Tuning an antibody Fv against a polyketide cyclase

A leucine at the very end of the target sequence sits between the antibody's heavy chain (HC) and light chain (LC), just beyond two neighbouring arginines. The target is a polyketide cyclase, or possibly one domain of it. All structures and outcomes here are predictions from models, and none has been checked in the laboratory.

Target: MKINELAPVIASREVEVEASPETIWDIIVAVDSWPDWNSDVKAAFIEGDLAVGTRFSWKAGQLTIRSTVLQMERPHHLVWTGTTTGIKAVHLWQIEKRGEKALVRSEESWEGLLPSILRGTMKRMLSRSIQQTLLYLKREAERRSL

Starting design: VH: QVQLQESGPGLVKPSETLSLTCTVSGFSVNSYDLHWVRQAPGKGLEWLGVIHPDGVTDYNTPFTSRLTISVDTSKNQFSLKLSSVTAADTAVYYCARPHVSENPHWGQGTLVTVSS VL: EIVLTQSPDFQSVTPKEKVTITCRASQSVYSQLHWYQQKPDQSPKLLIKHASTLLSGIPSRFSGSGSGTDFTLTINSLEAEDAATYYCQQSNSRTRTFGQGTKLEIK

Here is the predicted structure of the unmutated complex.
């Protein structure tokens, strides 16, 4: 499954991580631990384990986001939705093994009234948010390498 | 060739500070995670802590008030200081460089005895 | 913090037999569980990383399985040189922990 390629706001970033895909995956799917390593996440809540159809909620700054897992193929591919006031998002994670390292790509599409009106500003916001999340993820994964 | 070697006093008096140095070769101390692990005689392995390339440390919970791990890049060494020791701190102390891409390297270990 | 409990503490085994050692975590460690071998008067040696990935140079008779809280190390056909103490270790937390160890001896 892909992001909404027709959305008014789309951004994608990637980072090379000196950790295994499995380590990176395990950090991403531990939703209730996100505030421990990502200071942009104020709270996160999930009942049970992450699986296709699982719903979870999390607070990014002042925004409360409700998410549903759409697709999950450990350790390489993960897609979920996010909804908040005025924005419907699709988040895509791709983790590729690159020798003894991994390449982690995060993509998001944002649609709704605000993204349609404020494309440039929101694309800059989204791009920065994705990049920062990838840097936090890289730091945490590398610190847990064995 | 990667090597790690522990050194320091083999005997420390109770209440004093245990101080060990790990001298490394074949890599720079500020390029890898570097760990201390100990093993009391006849007992299991106990992880003490790690220092990361950026200088951040993580310590095992019982040791957070007594343990300091530090790096001296000019000597290519990293060290352990454990304050207020008791007989329970008698152990073989290992330094180690585990890494996701390579088999971990360990020092040979050094016995430190805490005795009055 | 995360406690790892191994079973059994000690096992006396016959060469060529299959050996199974278990490790139970007090909370999920996902796949961040590793297995070490330590022979007397030697430093520990990593055998398996991330539950099931065999390190280069380790004999194929060793294998690991499990995820979450329950993990298993298997030696399919025990060799005399496998007499050692085995430890599980987790890296799901920044503060690592080891299991208490399982000592294997040859009958």
């Amino acid at each position: 499954m892909k992001i909404n390629e027709l959305a008014p706001v789309i951004a994608s970033r990637e980072v090379e991580v000196e950790a295994s895909p499995e380590t990176i995956w395990d950090i991403i799917v531990a939703v209730d631990s996100w505030p421990d390593w990502n200071s942009d996440v104020k709270a996160a809540f999930i009942e049970g384990d992450l699986a296709v159809g699982t719903r979870f909620s999390w607070k990014a700054g002042q925004l409360t986001i409700r998410s549903t897992v759409l697709q999950m193929e450990r350790p390489h591919h993960l897609v979920w939705t996010g909804t908040t006031t005025g924005i419907k998002a699709v988040h895509l994670w791709q983790i590729e093994k690159r020798g003894e390292k991994a390449l982690v790509r995060s993509e998001e599409s944002w649609e709704g009234l605000l993204p349609s009106i404020l494309r440039g500003t929101m694309k800059r916001m989204l791009s920065r948010s994705i990049q920062q999340t990838l840097l936090y993820l890289k730091r945490e994964a590398e610190r847990r390498s064995l | 060739q990667v090597q790690l070697q522990e050194s320091g006093p083999g005997l420390v008096k109770p209440s004093e500070t245990l101080s060990l140095t790990c001298t490394v070769s074949g890599f720079s101390v500020n390029s890898y995670d570097l760990h201390w692990v100990r093993q009391a005689p006849g007992k299991g392995l106990e992880w003490l802590g790690v220092i990361h390339p950026d200088g951040v440390t993580d310590y095992n919970t019982p040791f957070t008030s007594r343990l300091t791990i530090s790096v001296d890049t000019s000597k290519n060494q990293f060290s352990l200081k454990l304050s207020s020791v008791t007989a329970a701190d008698t152990a073989v102390y290992y330094c180690a460089r585990p890494h996701v891409s390579e088999n971990p390297h360990w020092g040979q270990g050094t016995l430190v005895t805490v005795s009055s | 913090e995360i406690v790892l409990t191994q079973s059994p503490d000690f096992q006396s085994v016959t060469p060529k037999e299959k050996v199974t050692i278990t490790c139970r975590a007090s909370q999920s460690v996902y796949s961040q569980l590793h297995w070490y071998q330590q022979k007397p008067d030697q430093s520990p040696k990593l055998l398996i990383k991330h539950a099931s990935t065999l390190l280069s140079g380790i004999p194929s008779r060793f294998s690991g399985s499990g995820s979450g809280t329950d993990f298993t190390l298997t030696i399919n056909s025990l060799e005399a040189e496998d007499a050692a103490t085995y430890y599980c270790q987790q890296s799901n937390s920044r503060t690592r922990t080891f299991g208490q160890g399982t000592k294997l001896e040859i009958k």

Numbering is sequential along each chain. Antibody residues carry HC or LC, and residues without that label belong to the target. At the start, HC Pro98 and several LC side chains surround Leu146, CDR-H2 meets Arg143, and CDR-L1 lies against the helix bearing Thr23 and Asp26.

1. HC Pro98 to Phe, in CDR-H3, outperforms the starting design in silico and becomes the running best. Both side chains rest against Leu146, but the larger aromatic ring probably covers the leucine better. Next door, HC His99 gains a hydrogen bond to Glu18.

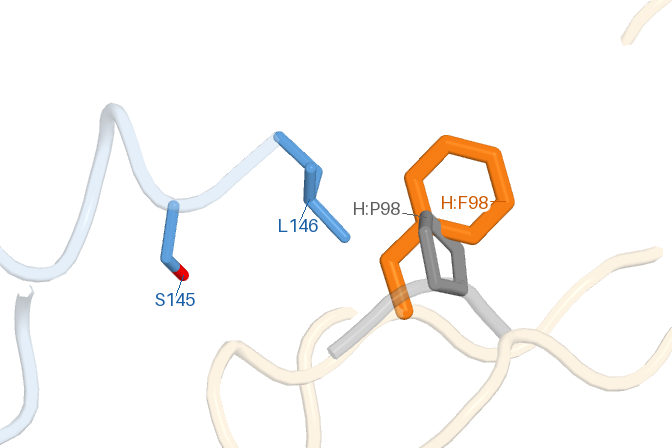
HC Pro98 to Phe beside Ser145 and Leu146, with the old side chain gray, the new one orange and target residues blue. Dashes in these pictures mark polar contacts in a single prediction; only those that persist from model to model count as bonds in the text.

2. LC Arg96 to Tyr, in CDR-L3, is expected to give a much weaker binder and is dropped. The arginine donates hydrogen bonds to the backbone of Arg143 and Leu146, which tyrosine may be unable to replace. The variant cannot be placed reliably on the target, so its contacts are unknown.

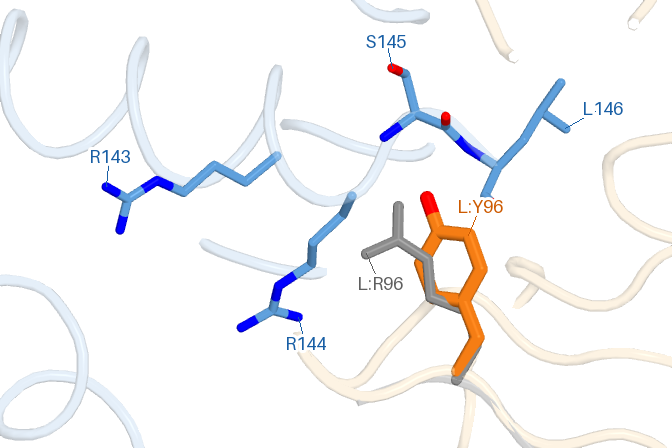
LC Arg96 to Tyr, overlaid on the earlier pose, with Arg143 through Leu146.

3. HC His52 to Tyr, together with LC Gln32 to Asn, underperforms in silico, and neither is kept. In CDR-H2, tyrosine lies against Arg143 as histidine does. In CDR-L1, the shorter asparagine gives up hydrogen bonds to Thr23 and Asp26 and meets Arg144 instead. The antibody shifts, and HC Asp54 loses its salt bridge to Arg143. The effects of the two replacements cannot be separated.

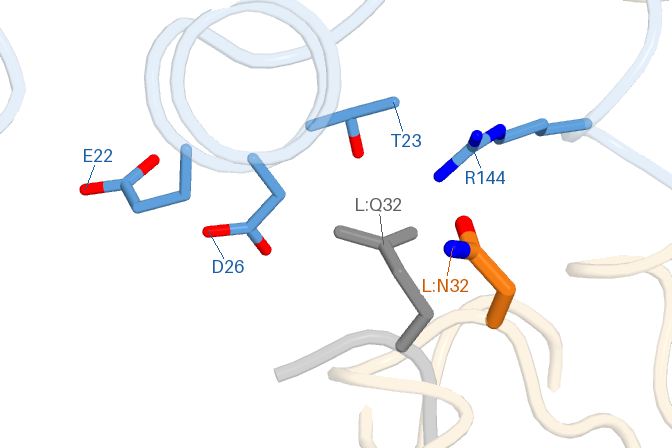
LC Gln32 to Asn with Glu22, Thr23, Asp26 and Arg144.

4. With HC His52 to Glu, the variant is expected to be a far weaker binder and is set aside. An acid might seem a natural partner for Arg143, yet no dependable pose emerges. The histidine ring may offer the arginine a flat packing surface that glutamate lacks.

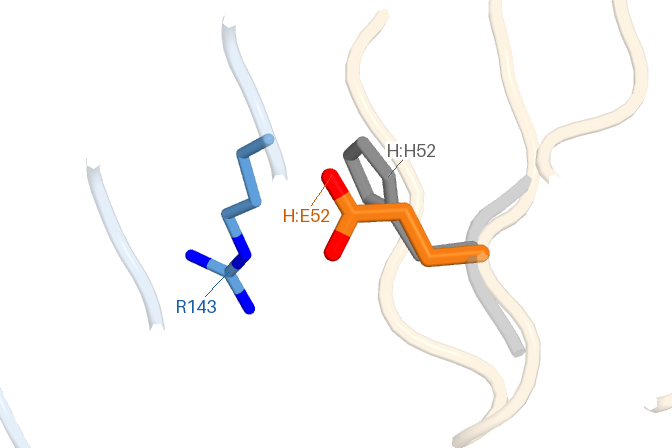
HC His52 to Glu, overlaid on the earlier pose, beside Arg143.

5. LC Lys49 to Phe, in the framework, performs about the same in silico, so lysine stays. Lysine forms a salt bridge with Glu100 and contacts Leu146, whereas phenylalanine only grazes the leucine. The lost contacts do not explain why so little changes.

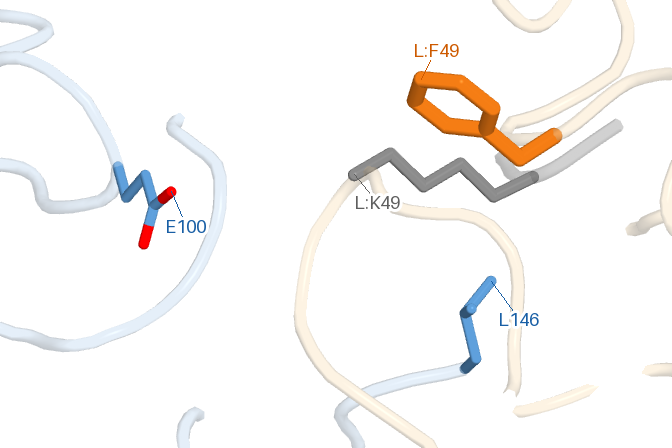
LC Lys49 to Phe with Glu100 and Leu146.

6. HC Asp33 to Asn, in CDR-H1, is expected to make a much stronger binder and joins HC Phe98 in the running best. Aspartate hardly reaches Glu142, Arg143 and Ser145, while asparagine hydrogen-bonds to the Leu146 backbone. The amide probably helps by supplying a donor and removing a negative charge near Glu142. Meanwhile, HC Asp58 takes over the Arg143 salt bridge from HC Asp54.

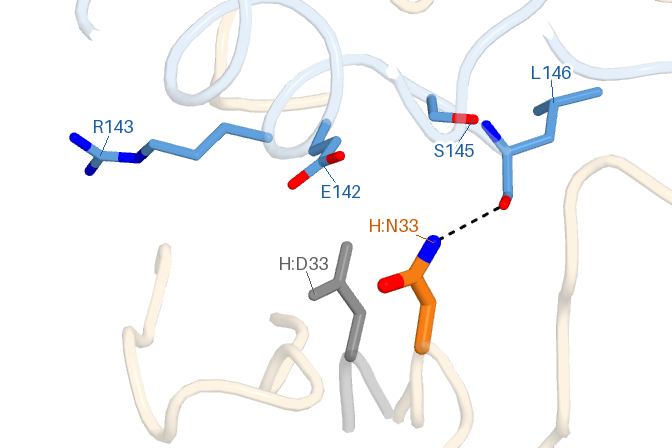
HC Asp33 to Asn with Glu142, Arg143, Ser145 and Leu146.

7. LC His34 to Trp, in CDR-L1, underperforms badly in silico and is discarded. Histidine sits against Leu146, but tryptophan finds no lasting contact with the target, and HC Val100 loses touch with Glu18 and Glu100. The double ring may fit this space poorly.

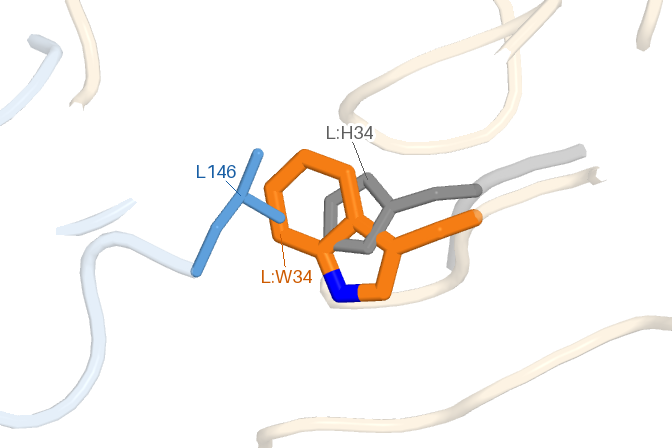
LC His34 to Trp beside Leu146.

8. After LC Ser31 to Leu, also in CDR-L1, a far weaker binder is expected, so serine remains. Serine hydrogen-bonds to Asp26 and Arg74, and its backbone also bonds to Asp26. Leucine merely brushes Glu22, and LC Tyr30 comes away from Val29 and Ala30. The small hydroxyl side chain appears to anchor the loop on this charged patch.

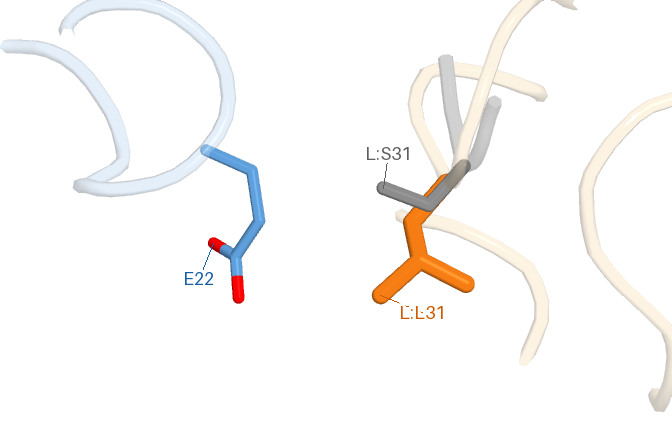
LC Ser31 to Leu near Glu22, with the earlier binder overlaid on the new pose.

9. LC His34 to Phe underperforms by a wide margin in silico and is not kept. Phenylalanine preserves the contact with Leu146, although contacts around Arg143 and Glu100 rearrange. Taken with the tryptophan variant, this suggests that histidine's compact size or polar nitrogens matter more than aromatic packing alone.

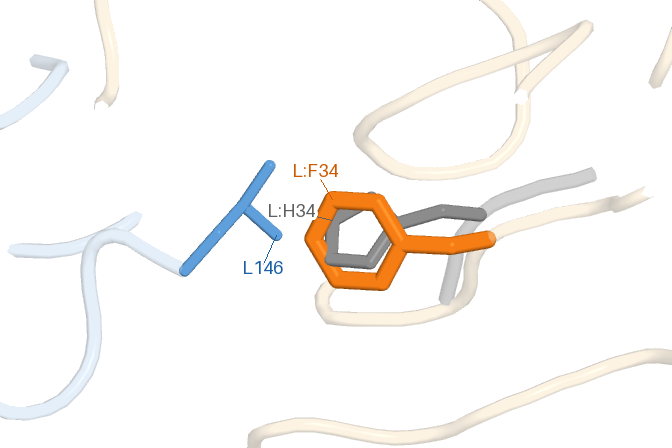
LC His34 to Phe beside Leu146.

10. LC Gln89 to Met, in CDR-L3, is expected to yield a weaker binder, leaving the running best unchanged. Both side chains only skim Leu146, and LC Arg96 even gains a hydrogen bond to the Arg144 backbone. The contacts do not account for the decline.

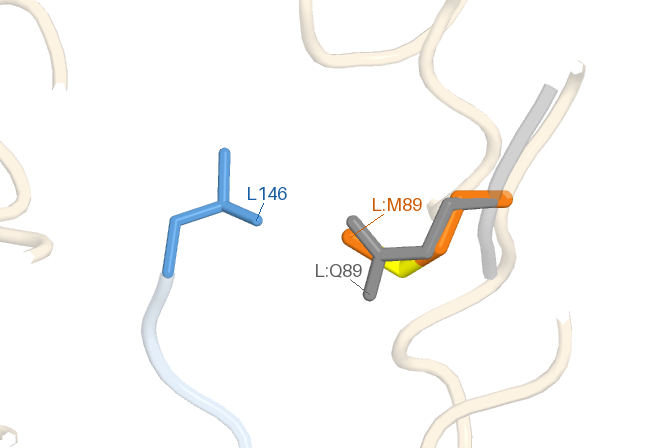
LC Gln89 to Met beside Leu146.

11. LC Ser91 to Thr, together with LC Arg96 to Trp, outperforms the running best in silico, and both CDR-L3 replacements carry forward. Serine scarcely meets Arg144, whereas threonine presses against Leu146. Tryptophan gives up arginine's hydrogen bonds to the target backbone but lies against both Arg144 and Leu146. LC Leu46 also regains contact with Leu146, and LC Lys49 trades its Glu100 salt bridge for a bond to that leucine's backbone. Better enclosure of the leucine plausibly explains the gain, though neither replacement can be credited alone.

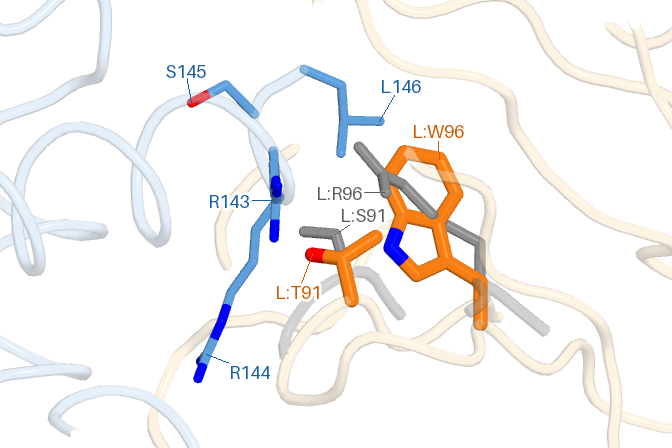
LC Ser91 to Thr and LC Arg96 to Trp with Arg143 through Leu146.

12. LC Gln32 to Leu underperforms in silico, so glutamine stays. Leucine cannot make the amide's hydrogen bonds to Thr23 and Asp26 and settles against Arg144. CDR-L3 gains hydrogen bonds to the two target arginines, but these apparently do not make up for the looser hold on the Asp26 helix.

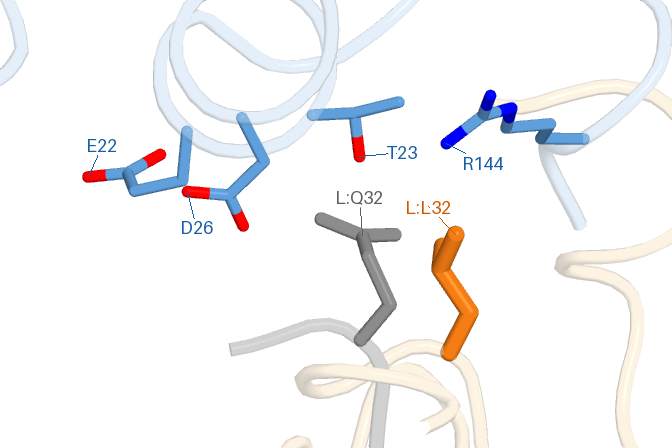
LC Gln32 to Leu with Glu22, Thr23, Asp26 and Arg144.

13. With HC His99 to Ser, in CDR-H3, the variant is expected to be a much weaker binder and is dropped. Histidine both touches and hydrogen-bonds to Glu18, while serine has only a glancing contact with Leu146. LC Ser31 and LC Gln32 also lose hydrogen bonds to Asp26, suggesting that the histidine helps position both chains.

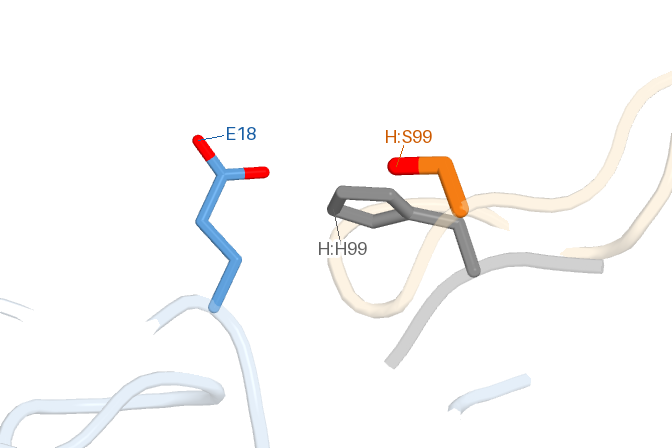
HC His99 to Ser beside Glu18.

14. Pairing LC Gln32 to Val with LC Arg94 to Lys underperforms in silico, and neither carries forward. Valine leaves Thr23 and Asp26 for Arg144. In CDR-L3, arginine bonds to the Asp36 backbone and forms a salt bridge with Glu140, despite the like charge of nearby Arg143. Lysine simply rests against Arg143. Either loss of polar contacts could be responsible.

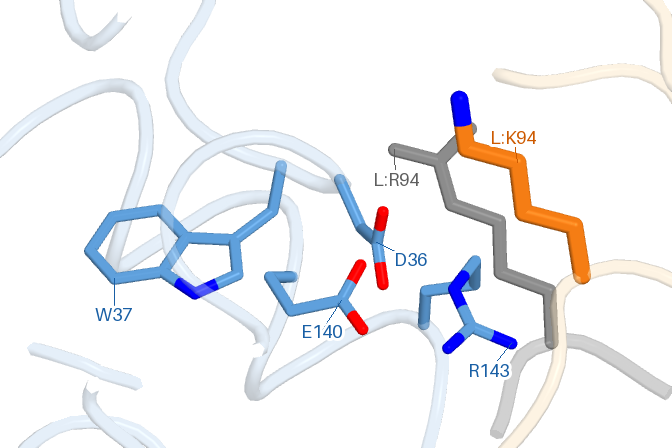
LC Arg94 to Lys with Asp36, Trp37, Glu140 and Arg143.

15. LC Gln89 to Asp comes out roughly level with the running best in silico, and glutamine is retained. Neither side chain makes much contact with Leu146. LC Trp96 loses its packing against Arg144 and Leu146 at no evident cost, a reason for caution in crediting any single contact.

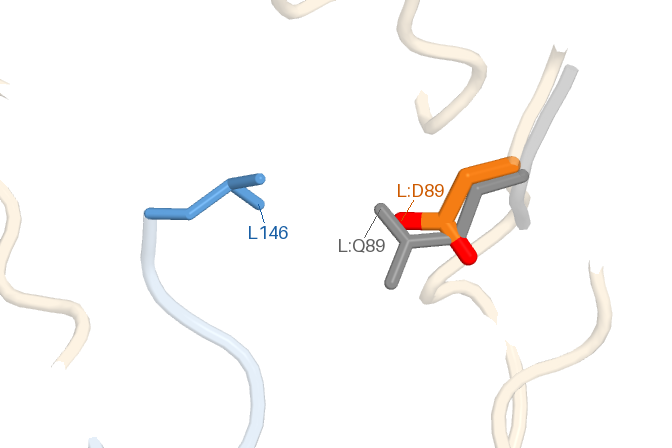
LC Gln89 to Asp beside Leu146.

16. HC Phe98 to Leu, combined with LC Gln32 to Asn, is expected to produce a far weaker binder, and both are discarded. No trustworthy pose is available. The smaller side chains might weaken both the packing on Leu146 and the bonds to Thr23 and Asp26, but their separate effects are unknown.

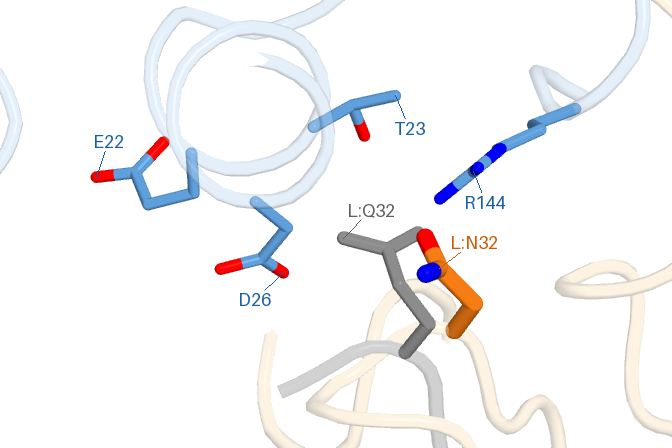
LC Gln32 to Asn with Glu22, Thr23, Asp26 and Arg144.

17. HC Asp54 to Leu, in CDR-H2, underperforms in silico, so aspartate remains. In the running best it again forms a salt bridge with Arg143, whereas leucine holds no consistent target contact. Losing the charge pair is the likely cost.

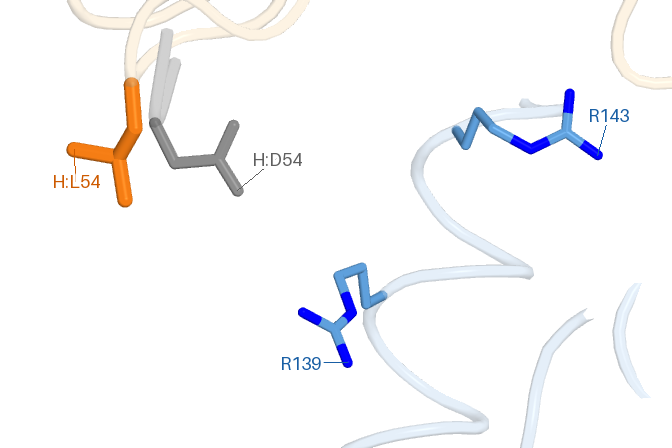
HC Asp54 to Leu with Arg139 and Arg143.

The best design overall is variant 11, which carries HC Asp33 to Asn, HC Pro98 to Phe, LC Ser91 to Thr and LC Arg96 to Trp. It is expected to be a much stronger binder than the starting design, and its interface is predicted with confidence.

Final design: VH: QVQLQESGPGLVKPSETLSLTCTVSGFSVNSYNLHWVRQAPGKGLEWLGVIHPDGVTDYNTPFTSRLTISVDTSKNQFSLKLSSVTAADTAVYYCARFHVSENPHWGQGTLVTVSS VL: EIVLTQSPDFQSVTPKEKVTITCRASQSVYSQLHWYQQKPDQSPKLLIKHASTLLSGIPSRFSGSGSGTDFTLTINSLEAEDAATYYCQQTNSRTWTFGQGTKLEIK

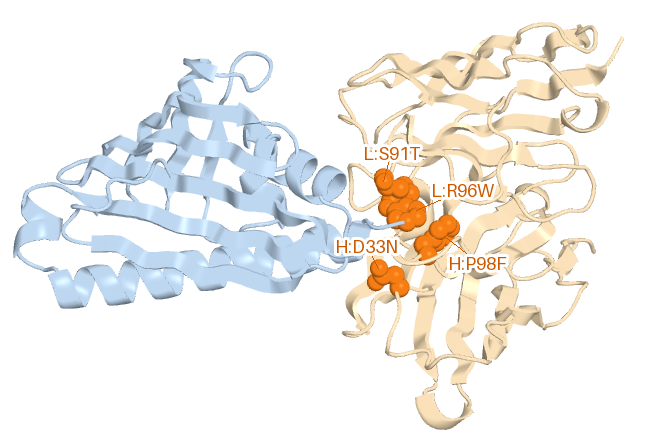
The whole final complex, with the target pale blue, the binder pale orange and side chains that differ from the start as orange spheres.

Against this target, the predictions favor a snug pocket for Leu146, lined by aromatic HC Phe98, compact LC His34 and the pair LC Thr91 and LC Trp96, with a neutral amide at HC Asn33 nearby. For Arg143, they favor the ring of HC His52 and an acidic partner such as HC Asp54. The target's polar and acidic patches are best matched by hydrogen-bonding side chains: HC His99 for Glu18, LC Ser31 and LC Gln32 around Asp26, and possibly LC Arg94 for Glu140.

The predictions argue against larger rings in place of LC His34, hydrophobic replacements for LC Ser31, LC Gln32 or HC Asp54, and shortening HC His99 to serine. They also disfavor an acid at HC position 33 or 52, and tyrosine as a lone replacement at LC position 96.